The target is an SCP2 domain-containing protein from Vagococcus, possibly a single domain of it.

Target sequence: MLEERRKAEMISHELLRYFFTQRTKGIQMSIVFEDNQFVVTVQGEMANSPQDLEDFTWLLSVERDPDLDEYAEGLVGTHHEAEDFALLGIMTDKAEVDFTEGKLTVKLYRAFLFQK

Starting nanobody, numbered sequentially along the chain: QVQLVESGGGLVQAGGSLRLSCAASGRTRSAQAMGWFRQAQGKEREFVATITRIGDRTYYTNSVKGRFTISRDDATNTVYLQMNSLKPEDTAIYYCAAALVTYSGGNNEPSLYNYWGQGTQVTVSS

Computed backbone of the complex, before any changes:
Amino acid sequence: MLEERRKAEMISHELLRYFFTQRTKGIQMSIVFEDNQFVVTVQGEMANSPQDLEDFTWLLSVERDPDLDEYAEGLVGTHHEAEDFALLGIMTDKAEVDFTEGKLTVKLYRAFLFQK
Amino acid sequence: QVQLVESGGGLVQAGGSLRLSCAASGRTRSAQAMGWFRQAQGKEREFVATITRIGDRTYYTNSVKGRFTISRDDATNTVYLQMNSLKPEDTAIYYCAAALVTYSGGNNEPSLYNYWGQGTQVTVSS
Repeated sequence: MLEERRKAEMISHELLRYFFTQRTKGIQMSIVFEDNQFVVTVQGEMANSPQDLEDFTWLLSVERDPDLDEYAEGLVGTHHEAEDFALLGIMTDKAEVDFTEGKLTVKLYRAFLFQK
Repeated sequence: QVQLVESGGGLVQAGGSLRLSCAASGRTRSAQAMGWFRQAQGKEREFVATITRIGDRTYYTNSVKGRFTISRDDATNTVYLQMNSLKPEDTAIYYCAAALVTYSGGNNEPSLYNYWGQGTQVTVSS
């Protein structure tokens, strides 16, 4: 659990970086820990849909790879290039991206991997 | 690189029912909305229904409301269109589509969709 809280912090930090590139007027964020996963949600208000939103969504869709968690973790927050957002895909199971009524919403889901 | 394969089309009498399936494969995580469109002979492709990933919101064109239901099974990466009370004017090729972004208004324009299936024929006889 402590390790998963650290991953939630890193995922949140990287997701916020995308929103800051988009000149948002306000940002709301939540991190919710559930029994079997955590969910990071960031919402930001902006006048227009980001021009790179499809590219961002594509990068978020990179398949999760638990074997790369520590590699991705070491790189998060040290890069400023657009392709760095693929690290979010590597660390998460599902992404939901929506631009509705001047608000961008991104939700990232990460299941806990444990043995019963 | 999302591949979409429709199935379940066929010939049915007016008043009957069909269930269309759309199996998705490839980079299916990228799809934020899935939709059904149809094209009757000699007409342009028109919106039928869409389902979004966020909120599982559903949208329908007016002529099918109350008769058609779109649904999604994430475990099998499959989207369904249950079509009830079919009418001859429902006769068309039905296409499944996937979009990378969800917009207001339920993604009801074909230009908002990035990936398309090859289509399945639905024919409703009187």

All structures and binding changes described here are computational predictions, not measurements.

The first candidate combines p.Arg27Gln, p.Ser30Thr and p.Gln32Arg in the nanobody's CDR1, and it ranks far worse than the starting sequence. Originally, Arg27 and Ser30 rest against the target's Trp58, Arg27 also hydrogen-bonds to Ser61, and Gln32 bonds to the target backbone at Ala95 and Val97. The candidate cannot be placed reliably, and the loss cannot be assigned to any one mutation.

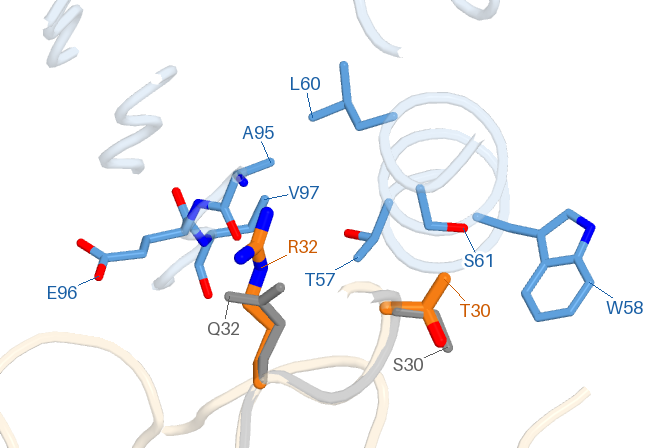
The p.Gln32Arg and p.Ser30Thr mutations, overlaid on the earlier pose near Trp58, Ala95 and Val97, with old side chains gray, new ones orange and target residues blue. Dashes in these pictures mark polar contacts in a single prediction; the text goes by what most predictions agree on, which may be fewer bonds.

With p.Ser30Ala and p.Ala31Leu in CDR1 and p.Arg53Gln in CDR2, the modelled interface improves. Ala30 keeps serine's contact with the target's Trp58, position 31 has no steady partner before or after, and Gln53 lies against the target's Lys94 and Glu96, as arginine did. Removing a positive charge near Lys94 might help, but the contacts do not reveal which mutation matters. All three are carried forward in the parent sequence.

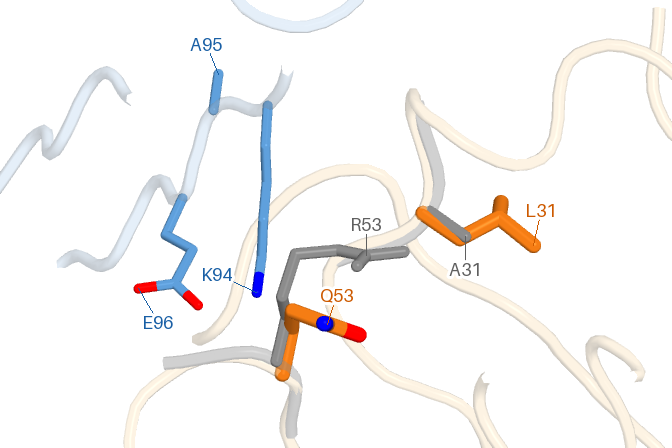
The p.Arg53Gln and p.Ala31Leu mutations, shown with target Lys94, Ala95 and Glu96.

In CDR3, p.Leu112Tyr is predicted to be harmless, ranking about level with the parent sequence. Neither side chain makes steady contact with the target, which probably explains the tolerance. Elsewhere, the salt bridge from nanobody Arg57 to target Asp98 disappears at no evident cost. Leu112 stays.

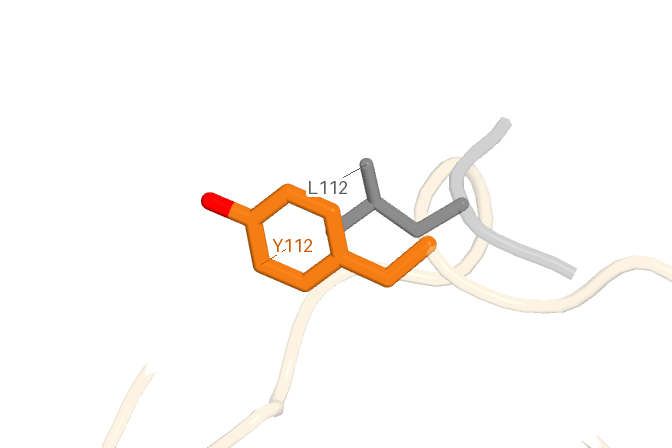
The p.Leu112Tyr mutation, with no target residue close enough to draw.

The CDR2 mutation p.Ile54Phe gives a better predicted binder. Isoleucine lies against Glu96, Asp98 and Lys107 on the target's strands, and phenylalanine keeps these neighbours while also reaching Thr105. A broad, flat ring plausibly covers the carbon-rich parts of these polar side chains more fully. The gain comes even though nanobody Arg57 loses its salt bridge to Asp98. Phe54 joins the parent sequence.

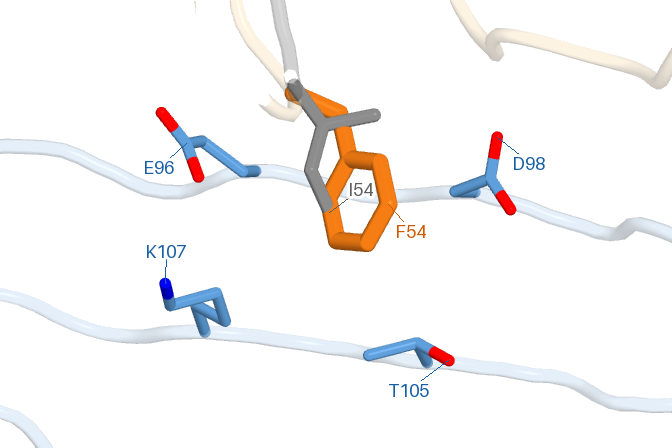
The p.Ile54Phe mutation beside target Glu96, Asp98, Thr105 and Lys107.

Back in CDR1, p.Ala30Gly is expected to hurt. Alanine's methyl group rests on the target's Trp58, whereas glycine only grazes its Thr57 and Ser61. Nanobody Gln32 also slips off Thr57, and new contacts elsewhere do not compensate. Losing a small hydrophobic contact and loosening the loop could both contribute. Ala30 is retained.

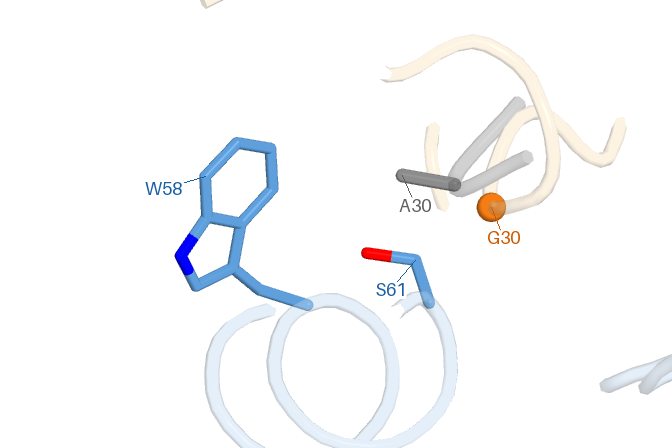
The p.Ala30Gly mutation near target Trp58 and Ser61.

A candidate carrying p.Arg27Pro in CDR1 with p.Val101Ala and p.Tyr103Leu in CDR3 ranks far below the parent sequence. Besides Arg27's hydrogen bonds, the mutations put at risk Val101's fit against the target's Leu53, Glu54 and Val97, and Tyr103's against its Phe99. Proline cannot donate hydrogen bonds, and both CDR3 replacements are smaller. With no dependable pose, their effects cannot be separated, and none is kept.

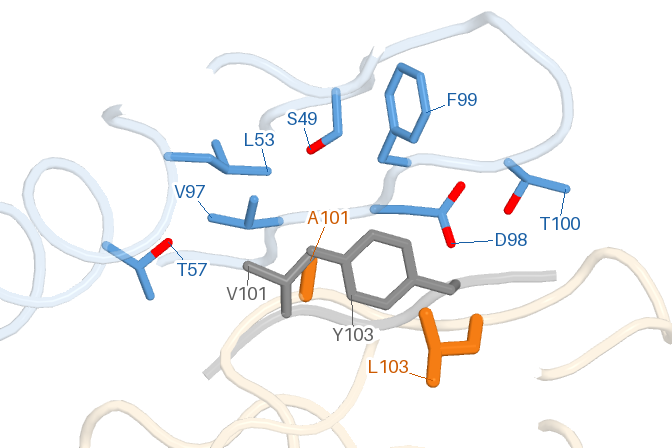
The p.Val101Ala and p.Tyr103Leu mutations, with target residues including Leu53, Val97 and Phe99.

The modelled interface deteriorates sharply with p.Arg29Trp in CDR1. Arginine hydrogen-bonds to the target backbone at Val62, Thr92 and Asp93, bridging separate stretches of chain. Tryptophan instead bonds to the backbone of Ser61 and leans on Ser61 and Glu63. Its rigid ring apparently cannot replace a flexible side chain whose tip donates hydrogen bonds in several directions. Arg29 remains.

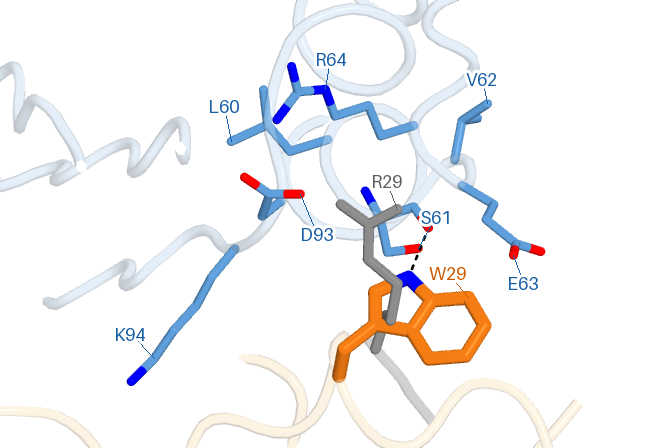
The p.Arg29Trp mutation among target Ser61, Val62, Glu63 and Asp93.

At the end of CDR3, p.Asn114Leu is predicted to be very harmful. Asparagine hydrogen-bonds to Glu54 on a target helix, and the leucine candidate has no trustworthy placement. Leucine is similar in size but cannot bond to a carboxylate, which suggests that this site needs a polar partner. The parent sequence is unchanged.

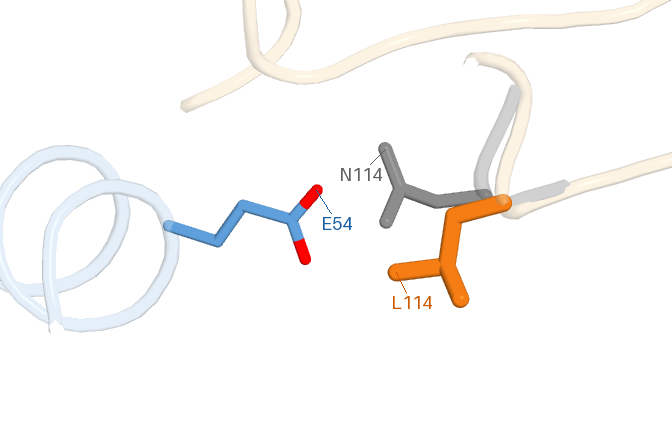
The p.Asn114Leu mutation, overlaid on the earlier pose beside target Glu54.

On its own, p.Arg27Phe makes a much poorer predicted binder. Arginine lies along the target's Trp58, Ser61 and Val62, hydrogen-bonding to Ser61 and the Trp58 backbone. Phenylalanine keeps only the packing against Trp58. Farther away, nanobody Phe54 loses touch with target Asp98, Thr105 and Lys107, hinting that this CDR1 residue helps seat the whole binder. The mutation is dropped.

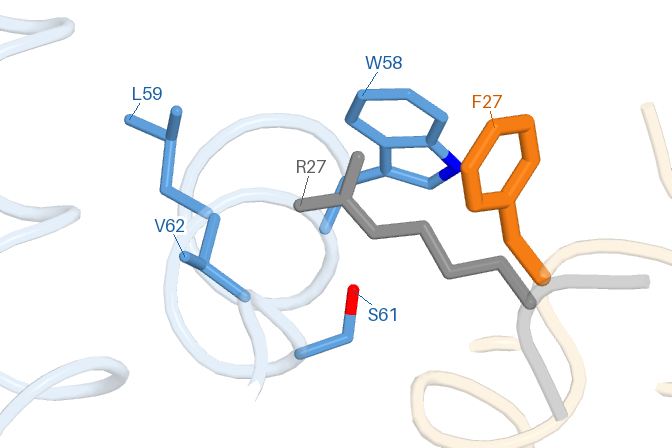
The p.Arg27Phe mutation next to target Trp58, Ser61 and Val62.

At the same position, p.Arg27Tyr also ranks far worse than the parent sequence. Tyrosine touches the target's Trp58, but its hydroxyl restores none of arginine's hydrogen bonds. Phe54's contacts survive this time, so the loss common to both aromatic candidates is local, and arginine's reach and polar tip seem to be what counts. Arg27 stays.

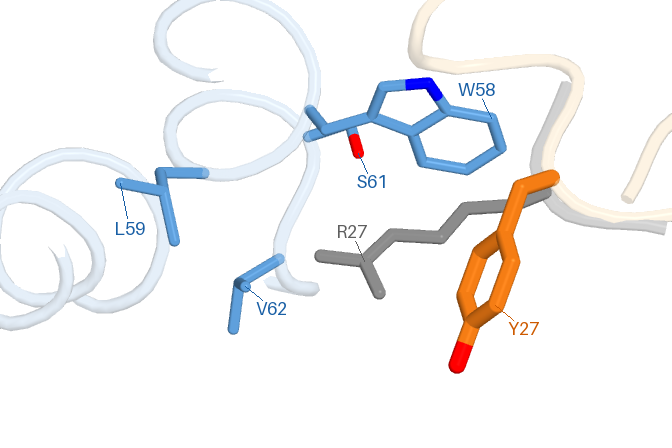
The p.Arg27Tyr mutation next to target Trp58, Ser61 and Val62.

In CDR3, p.Ser104Leu is expected to hurt binding. Serine sits against the target's Thr100 and forms a hydrogen bond to it involving the backbone. Leucine keeps the contact but loses the bond, perhaps because its bulk shifts the loop. Ser104 is kept.

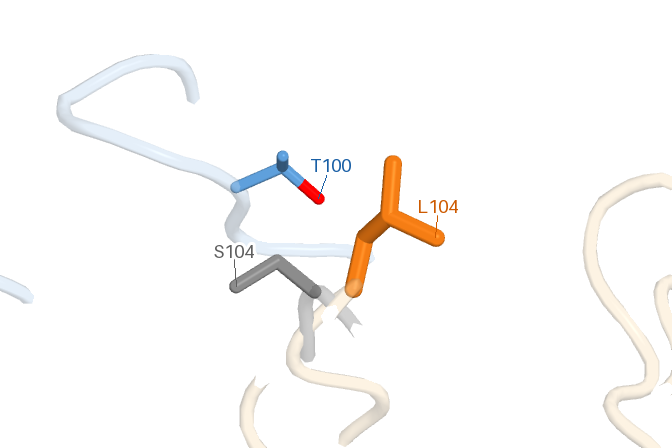
The p.Ser104Leu mutation beside target Thr100.

Combining p.Arg27Gln, p.Gly55Ala and p.Tyr103Val, one in each CDR, makes the modelled interface much worse. In the parent sequence, Arg27 grips the target around Trp58 and Ser61, Gly55 just brushes its Glu96, and Tyr103 rests on its Phe99. The candidate finds no convincing pose. Losing Arg27 could be enough, given the single mutations there, but the other two may contribute. All are discarded.

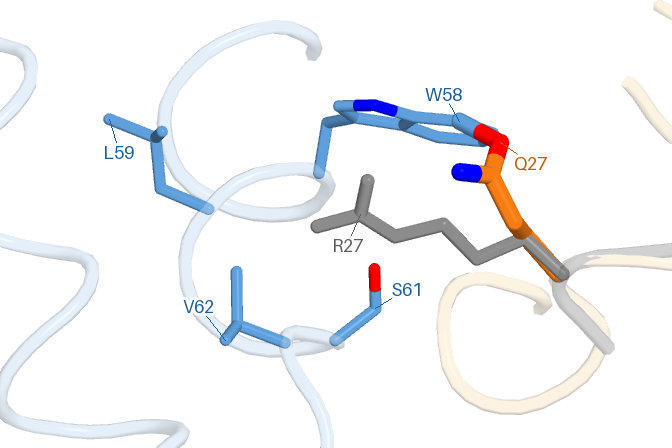
The p.Arg27Gln mutation near target Trp58, Ser61 and Val62.

The CDR3 mutation p.Asn114Arg is predicted to be helpful. Where asparagine offers a hydrogen bond to the target's Glu54, arginine forms a salt bridge and also lies against that side chain. The three residues tried here suggest a consistent order for facing this acid: a nonpolar group does poorly, a neutral donor serves, and a positive charge does better. Arg114 enters the parent sequence.

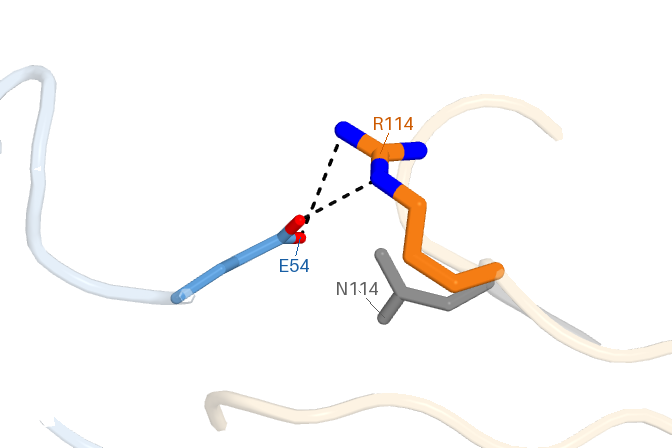
The p.Asn114Arg mutation beside target Glu54.

With p.Ala30Tyr in CDR1, the ranking falls steeply. Alanine fits against the target's Trp58, while the tyrosine candidate cannot be positioned with confidence. The large ring probably crowds the target helix. Together with the glycine result, this points to room for a small side chain and little more, so Ala30 stays.

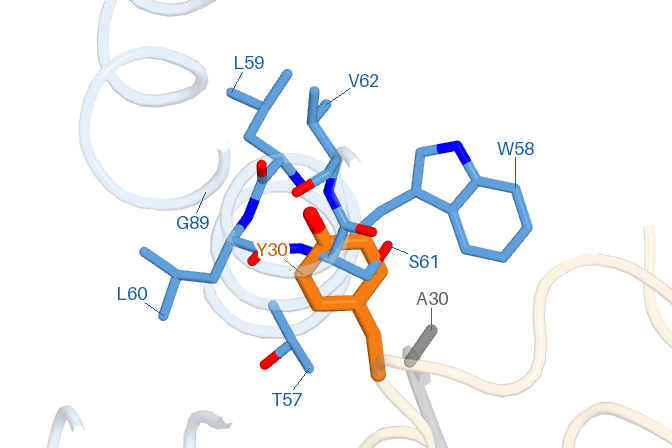
The p.Ala30Tyr mutation, overlaid on the earlier pose near target Thr57, Trp58 and Ser61.

A poorer predicted binder results from p.Thr102Phe in CDR3. Both residues pair backbone to backbone with the target's Val97 and Phe99, but threonine also hydrogen-bonds to Asp98 and makes a further bond to the Val97 backbone. Phenylalanine, lacking a hydroxyl, loses these. Nanobody Phe54 also moves off target Asp98, Thr105 and Lys107 toward Lys94, possibly displaced by the new ring. The return of the salt bridge from nanobody Arg57 to Asp98 does not compensate, and Thr102 remains.

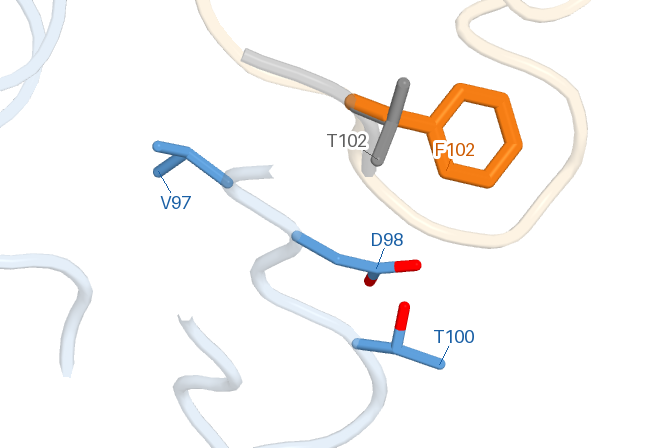
The p.Thr102Phe mutation alongside target Val97, Asp98 and Thr100.

In CDR1, p.Arg29Ala is predicted to be severely harmful. In the parent sequence, arginine hydrogen-bonds to the target backbone at Leu60, Val62, Gly89, Thr92 and Asp93, and to the Thr92 side chain. Alanine makes no lasting contact, and the nanobody shifts its pose. Since both a bulky ring and a small methyl fare badly, arginine's bonding pattern appears to be the anchor. The mutation is not kept.

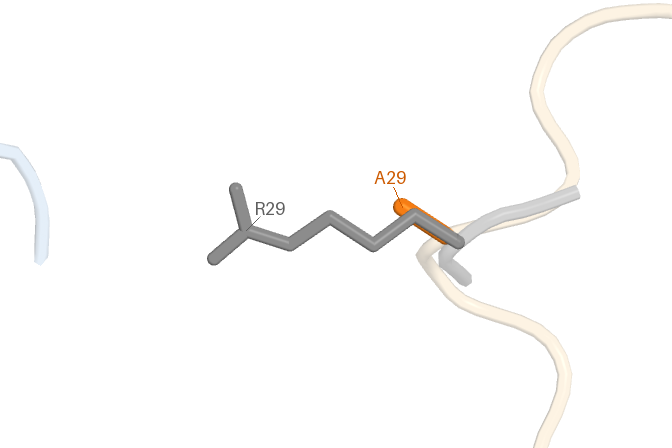
The p.Arg29Ala mutation, with the old binder overlaid on the new pose and no target residue close enough to draw.

The best design carries p.Ser30Ala, p.Ala31Leu, p.Arg53Gln, p.Ile54Phe and p.Asn114Arg. It ranks far better than the starting nanobody, and its predicted interface is moderately confident.

Final sequence: QVQLVESGGGLVQAGGSLRLSCAASGRTRALQAMGWFRQAQGKEREFVATITQFGDRTYYTNSVKGRFTISRDDATNTVYLQMNSLKPEDTAIYYCAAALVTYSGGNNEPSLYRYWGQGTQVTVSS

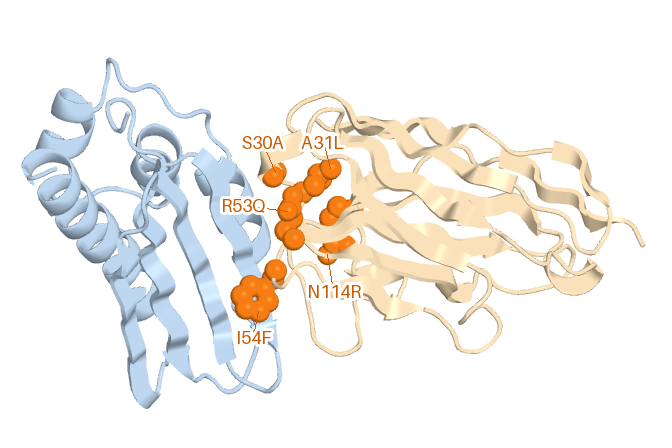
The whole final complex, with the target pale blue, the nanobody pale orange and side chains that differ from the start shown as orange spheres.

Against this target, the predictions favor two arginines in CDR1: Arg27 along the target's Trp58 and Ser61, and Arg29 bonding to the backbone around its Val62 and Thr92. Position 30 suits a small side chain such as alanine against Trp58. On the target's strands, they favor phenylalanine at nanobody position 54, over Asp98, Thr105 and Lys107, and small hydroxyl-bearing residues at 102 and 104. Opposite the target's Glu54, they prefer a positively charged arginine at 114. Nanobody Gln32, Leu100, Val101 and Tyr103 also line the modelled interface, although none was mutated alone.

The predictions argue against replacing either CDR1 arginine, putting glycine or a large ring at 30, and exchanging the hydrogen-bonding residues at 102, 104 or 114 for hydrophobic ones. Added nonpolar bulk is expected to help where it extends existing packing, as at 54, and to hurt where it costs a hydrogen bond.